# Shaping a nanobody against a bacterial peptide hydroxylase

The target is an aKG-HExxH-type peptide beta-hydroxylase from Escherichia coli, possibly just one domain of it: MWITIAPFVTTDNVFSPWKGEGRNERGLLHAVYVFSNIKNFWLKVHAQSNHINDFAVKRINEIQKELSTAGHILKSDALTPEGRMLACLCLL

The binder starts as this nanobody: QVQLVETGGGLVQAGGSLRLSCVASGGIFYPEVMGWFRQAPGKERDFVAGILTGSGNTYYQDSVKGRFTISRDNAKNTVYLQMNSLKPEDTAVYYCKALIRSYSSPYYLDNVWGRGTLVTVSS

Co-folded model of the target and the binder:
């Protein structure tokens, strides 16, 4: 489902743990979505292992910390209700 | 620090209802979002319902829409899950989760999980 982002009136002070293109709310929301899905991939890899998969555990932990530092997007005025729902589901 | 404790689980006949409660304790509690997840035997933990504490907006997994209702009592630091029209496939351990403001950073949200409460729906 496509996400509707209201026209941005934001500044360059939107923090992103991934840097680069993520300095506005659209870029940050996209990164939250992408990294939430990467985390889910590593969770599935870990669940399928016969033993602890150290690389998967490391990636899960790193991404969770990054997502946690992107949580401020939930307070942004720039998100539509649909964008806010997506952010909520991805951050949970 | 903050702990989440779920109550209200148990055994119920198909078609019945249960209300789960999740109470926060052990410190100052400033959640941005709270939600319920469930884990059936042999399956991954799945999202059930979520609520944004500021707006009150709610979100539901498709399989529970119309049957389950998430709500929050701000005065009591409690989130509820009202589960109606229960089916055997709703059998799972139900977990409460909160994303709370970090003590150490305005940007960081801490993830807090409850210990879970078992819901068993019999035929």

The site is mostly helical. One stretch of the target runs from Gln64 to Lys75, and another from Arg84 through the hydrophobic Met85, Cys88, Leu89 and Leu91 to the last residue, Leu92.

Every structure and binding effect described here is computed, not measured. Numbering is sequential along each chain, with no antibody scheme. Each mutant is built from, and compared with, the parent sequence, meaning the best design so far.

## The binding loops

What does p.Asn111Arg do in CDR3, the nanobody's third binding loop? The starting design has no reliable docking position, so its residues have no known partners. The swap is predicted to be harmless but no help. The mutant cannot be placed confidently either, and the parent sequence stays.

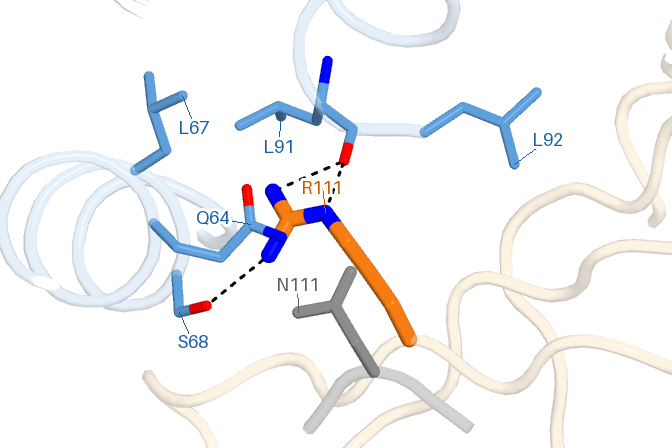
In this view of p.Asn111Arg, the old side chain is gray, the new one orange, and target residues, including Gln64, Leu91 and Leu92, blue. Here and below, any dashes link polar atoms that lie close in one sampled model; the discussion ignores those that don't recur across predictions.

How about p.Lys97His, which trades a long, positive CDR3 side chain for a mostly neutral ring? The calculation disfavors it. Docking remains uncertain, so no contact explains why.

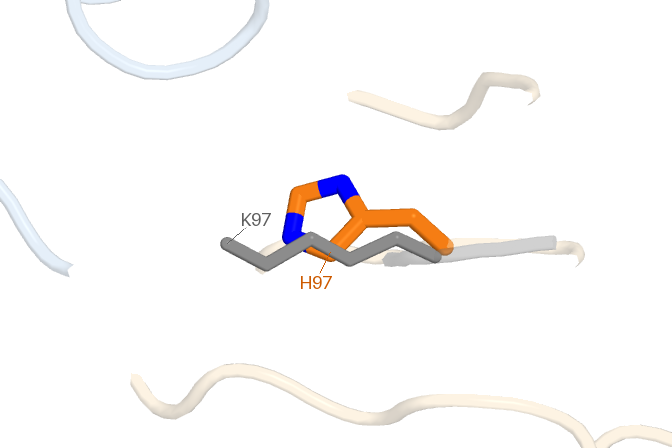
For p.Lys97His, the old binder is laid onto the new pose, with no target residue near enough to draw.

Does CDR2 want an aromatic ring, as in p.Leu52Tyr? This mutant is predicted to bind more weakly, again without a dependable structure to interpret.

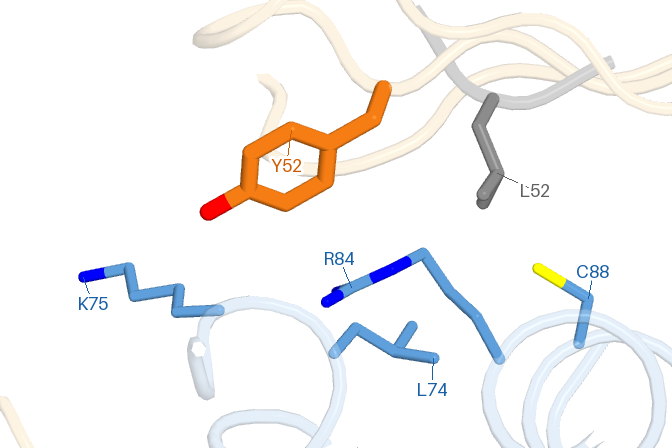
The swap p.Leu52Tyr appears with target Leu74, Lys75, Arg84 and Cys88.

What if CDR3 takes two branched hydrophobic residues, through p.Arg101Val and p.Tyr107Ile? Predicted binding hardly moves. The nanobody's position is still unsettled, and neither swap is kept.

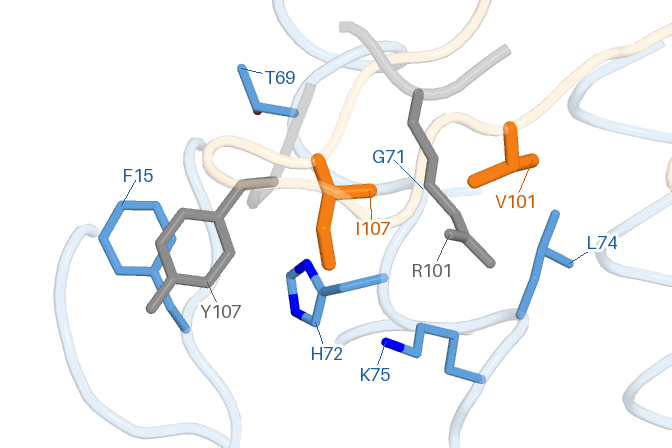
Here p.Arg101Val and p.Tyr107Ile are shown with target residues including Phe15, His72 and Lys75.

Would a smaller CDR2 side chain, from p.Leu52Ala, suit the site? The swap is predicted to be harmful. Leucine thus outranks both a larger and a smaller replacement, though no trustworthy contacts say why.

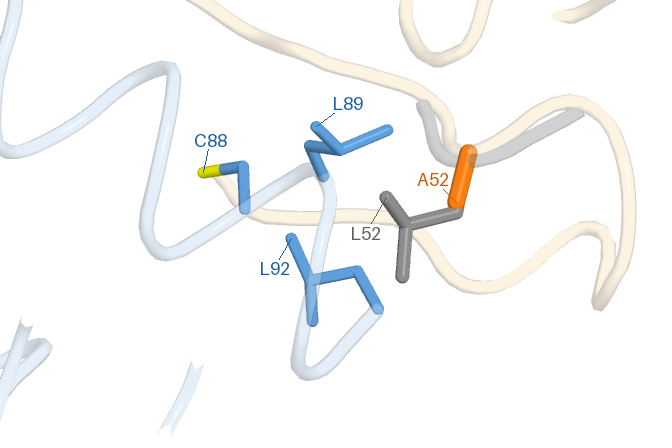
The old binder is laid onto the new pose for p.Leu52Ala, beside target Cys88, Leu89 and Leu92.

What comes of trimming CDR1 with p.Val33Ala while enlarging CDR3 with p.Ser104Tyr? The pair is disfavored by the calculation. The complex stays unresolved, and neither swap can be blamed alone.

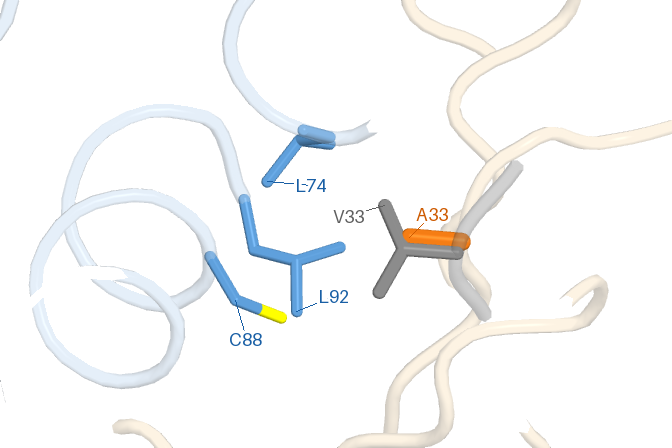
This close-up shows p.Val33Ala with target Leu74, Cys88 and Leu92.

How does CDR2 respond when p.Leu52Glu adds a negative charge and p.Tyr59Phe removes a hydroxyl? The mutant is predicted to bind far more tightly and becomes the parent sequence.

The nanobody now has a credible position. Its Glu52 forms a salt bridge with target Arg84 and rests against that residue and Cys88. Its Phe59 lies across target Met85, Cys88, Leu89 and Leu92. A charge pair beside a nonpolar ring on a greasy patch plausibly anchors the loop, but the swaps arrive together, so their contributions cannot be separated.

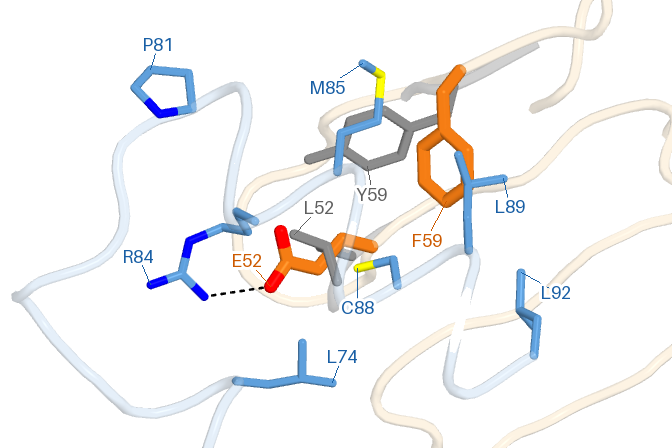
Both p.Leu52Glu and p.Tyr59Phe are drawn with target residues including Arg84, Met85, Cys88 and Leu89.

## The faces of the target helices

What happens with p.Val33Ile and p.Leu109Asn? Binder Val33 sits against target Cys88 and Leu92, while binder Leu109 touches target Gly71 and hydrogen-bonds through its backbone to target Ser68. The combination is predicted to be harmful and is dropped.

Ile33 additionally reaches target Leu74, but Asn109 only grazes target Ser68 and loses the hydrogen bonds. Binder Phe59, Tyr107 and Tyr108 also lose contacts, which suggests that the interface has shifted, through either swap or both.

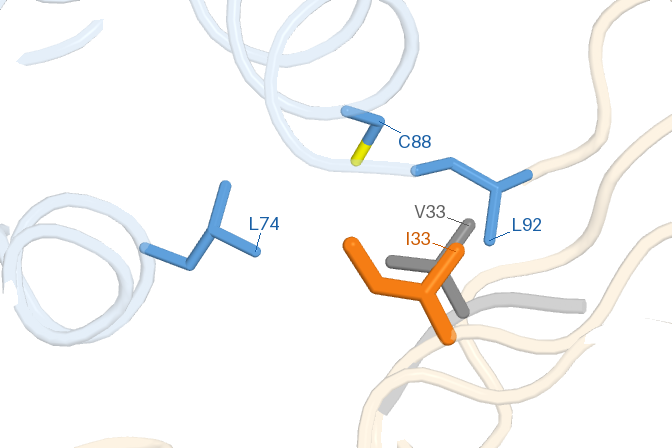
Target Leu74, Cys88 and Leu92 accompany p.Val33Ile.

Can positive charges replace two rings, through p.Phe59Arg and p.Tyr108Lys? Binder Phe59 covers the hydrophobic patch, and binder Tyr108 leans on target Ser68 and Thr69. The calculation strongly disfavors this mutant, which no longer docks reliably. Arginine probably suits neither the patch nor nearby target Arg84, although the lysine may also contribute.

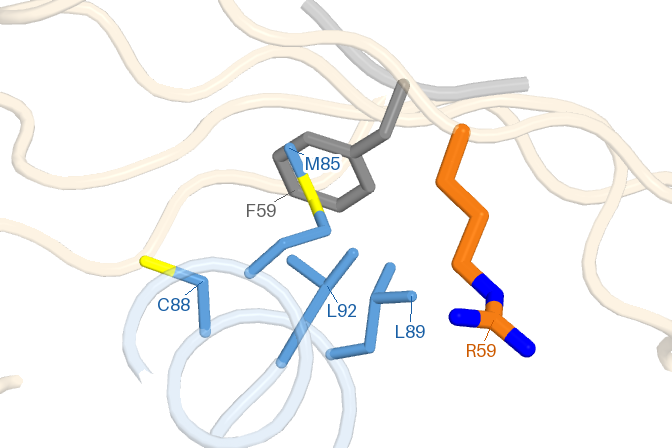
The swap p.Phe59Arg is shown with target Met85, Cys88, Leu89 and Leu92.

What does p.Leu109Tyr do where leucine meets target Ser68 and Gly71? It is predicted to be harmless, with no real gain, and the parent sequence stands.

Tyr109 keeps the backbone pairing with target Ser68 and the contact with target Gly71. Binder Asn111 gains a hydrogen bond to the target's Leu91 backbone, but binder Phe59 and Leu99 leave target Leu92, and binder Tyr107 loses its backbone bond to target Gly71. These changes seem to cancel.

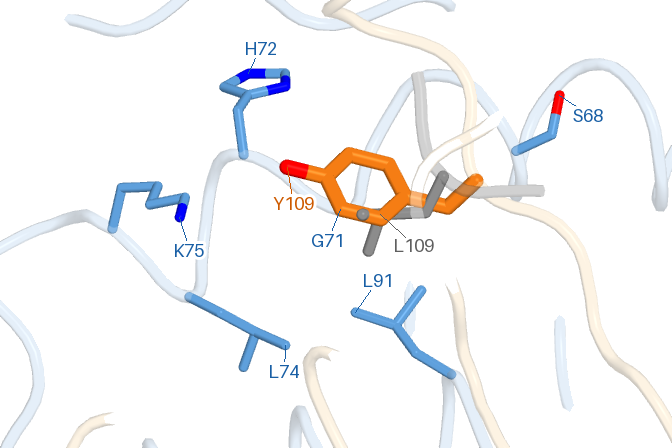
Target residues around p.Leu109Tyr include Ser68, Gly71 and His72.

And if p.Leu109Tyr comes with p.Ser102Thr, at a CDR3 serine with no lasting target contact? This pair is predicted to be helpful, and both swaps enter the parent sequence.

The contacts shift much as before, but Tyr109 also meets target His72, and binder Asn111 settles against target Leu92. Thr102 finds no steady partner. Since tyrosine alone is neutral, threonine appears to matter, perhaps because its branched side chain shapes the loop. Whether it needs Tyr109 is untested.

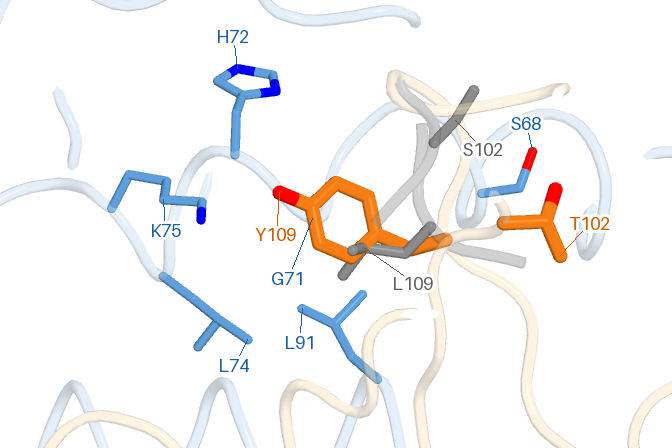
Together, p.Ser102Thr and p.Leu109Tyr appear with target residues including Ser68, Gly71 and His72.

## The rim and the target's chain end

Does p.Asn57Thr matter, at a CDR2 residue that just brushes target Arg84? The calculation is indifferent, and the swap is not kept. Thr57 makes no persistent contact, and binder Asn111 loses its packing against target Leu92, apparently at little cost.

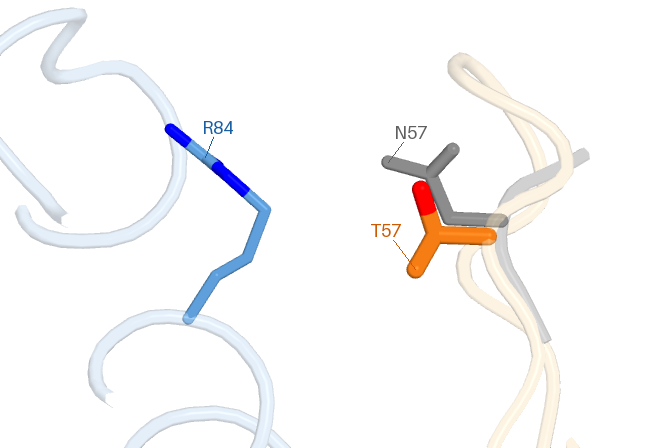
Target Arg84 is drawn beside p.Asn57Thr.

What follows when p.Tyr108Phe and p.Asn111Ile remove polar groups from CDR3? Binder Tyr108 touches target Thr69, while binder Asn111 bonds to the target's Leu91 backbone and touches its Leu92. The mutant is predicted to bind far more weakly.

Both new residues keep their packing, but the hydrogen bond disappears, as fits isoleucine's nonpolar side chain. That is a likely cause, though the missing tyrosine hydroxyl cannot be excluded.

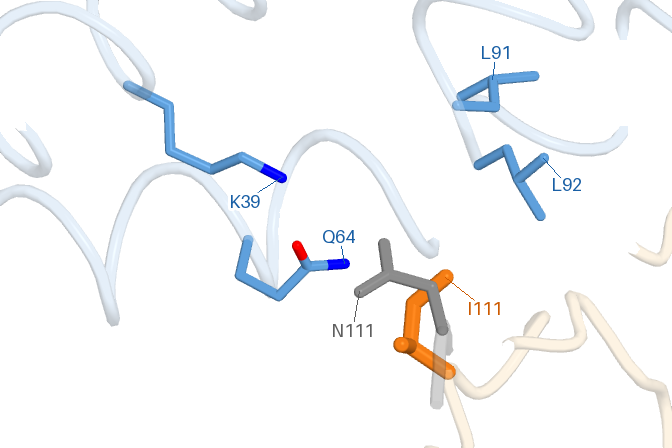
This view shows p.Asn111Ile with target Lys39, Gln64, Leu91 and Leu92.

What about p.Ser105Tyr, at another CDR3 serine without a stable target partner? The calculation favors it, and it joins the parent sequence.

Tyr105 makes no steady contact itself. However, binder Tyr107 now lies against target Lys75 and binder Asp110 hydrogen-bonds to target Gln64, while binder Tyr109 leaves target His72. The benefit is probably indirect, through a change in how the loop sits.

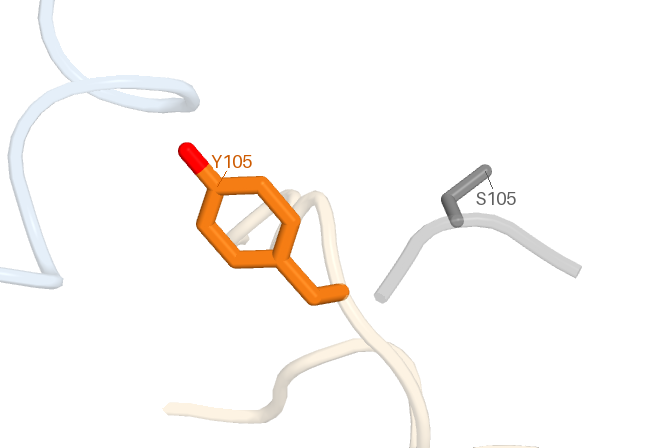
For p.Ser105Tyr, the old binder is overlaid on the new pose, with no target residue within drawing range.

How do p.Lys97Ser and p.Leu99Ile fare at the base of CDR3? Binder Lys97 touches target Leu92 and hydrogen-bonds to its backbone, and binder Leu99 rests on target Leu91. The pair is predicted to be very harmful, and docking becomes uncertain. Serine is probably too short to replace lysine's bond, while isoleucine's different branching may disturb the packing.

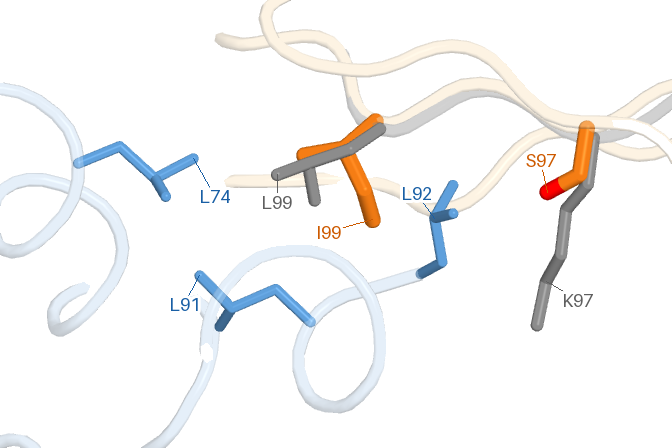
The mutant with p.Lys97Ser and p.Leu99Ile is laid onto the earlier pose, beside target Leu74, Leu91 and Leu92.

Would p.Asn111Trp suit the spot where asparagine meets target Leu91 and Leu92? The calculation disfavors it.

Trp111 keeps the bond to the target's Leu91 backbone and contacts its Gln64, Leu67 and Ser68 instead of Leu92, which binder Phe47 picks up. Meanwhile, binder Tyr108 loses target Thr69 and binder Asp110 loses its bond to target Gln64. The bulky ring seems to gain contacts at its neighbors' expense.

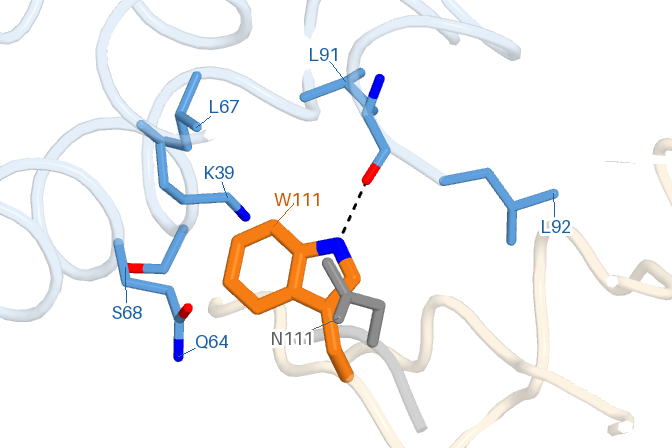
Target residues shown with p.Asn111Trp include Gln64, Leu67, Ser68 and Leu91.

Can CDR1 take a charge through p.Val33Glu, where valine nestles against target Cys88 and Leu92? Predicted binding is far weaker, and the nanobody can no longer be placed reliably. Burying a carboxylate against a nonpolar surface likely costs it water without supplying a partner.

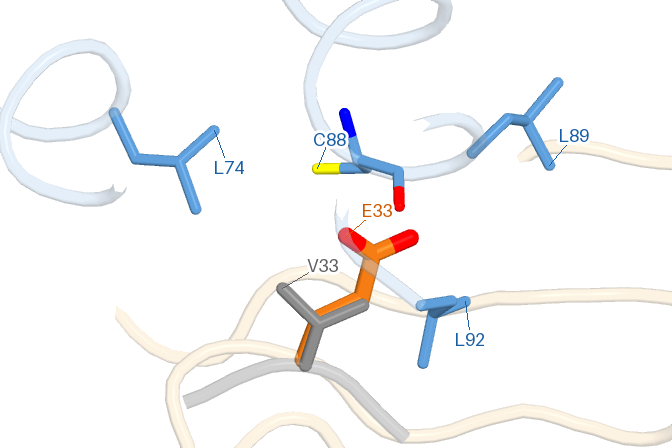
The p.Val33Glu mutant is laid onto the earlier pose, with target Leu74, Cys88, Leu89 and Leu92.

## The whole interface

The best design carries p.Leu52Glu, p.Tyr59Phe, p.Ser102Thr, p.Ser105Tyr and p.Leu109Tyr. It is predicted to bind far more tightly than the start, with moderate confidence in the modelled interface.

Its sequence is: QVQLVETGGGLVQAGGSLRLSCVASGGIFYPEVMGWFRQAPGKERDFVAGIETGSGNTFYQDSVKGRFTISRDNAKNTVYLQMNSLKPEDTAVYYCKALIRTYSYPYYYDNVWGRGTLVTVSS

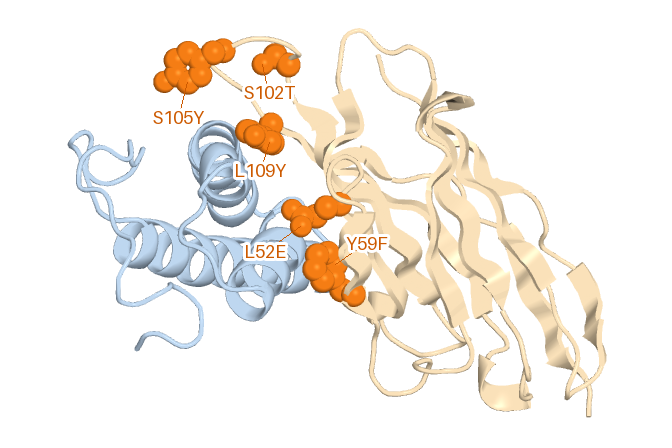
The final complex shows the target in pale blue and the binder in pale orange, with changed side chains as orange spheres.

The predictions favor a binder that covers the target's hydrophobic end with nonpolar side chains: Val33, Phe59 and Leu99, joined by framework Phe37 and Phe47. Acidic residues fit where they have partners, with binder Glu52, Glu32 and Glu44 pairing with target Arg84, Lys75 and Lys44, respectively.

In CDR3, they favor a long hydrogen-bond donor at 97 and a compact one at 111, reaching the backbone of target Leu92 and Leu91. They also favor backbone pairing between binder 109 and target Ser68, with binder Thr102 and Tyr105 apparently helping indirectly.

The calculations argue against charge facing the hydrophobic patch, alanine or tyrosine at binder 52, and a bulky or probably a nonpolar residue at binder 111. Binder Lys97 is best left alone, since every mutant replacing it is predicted to bind more weakly.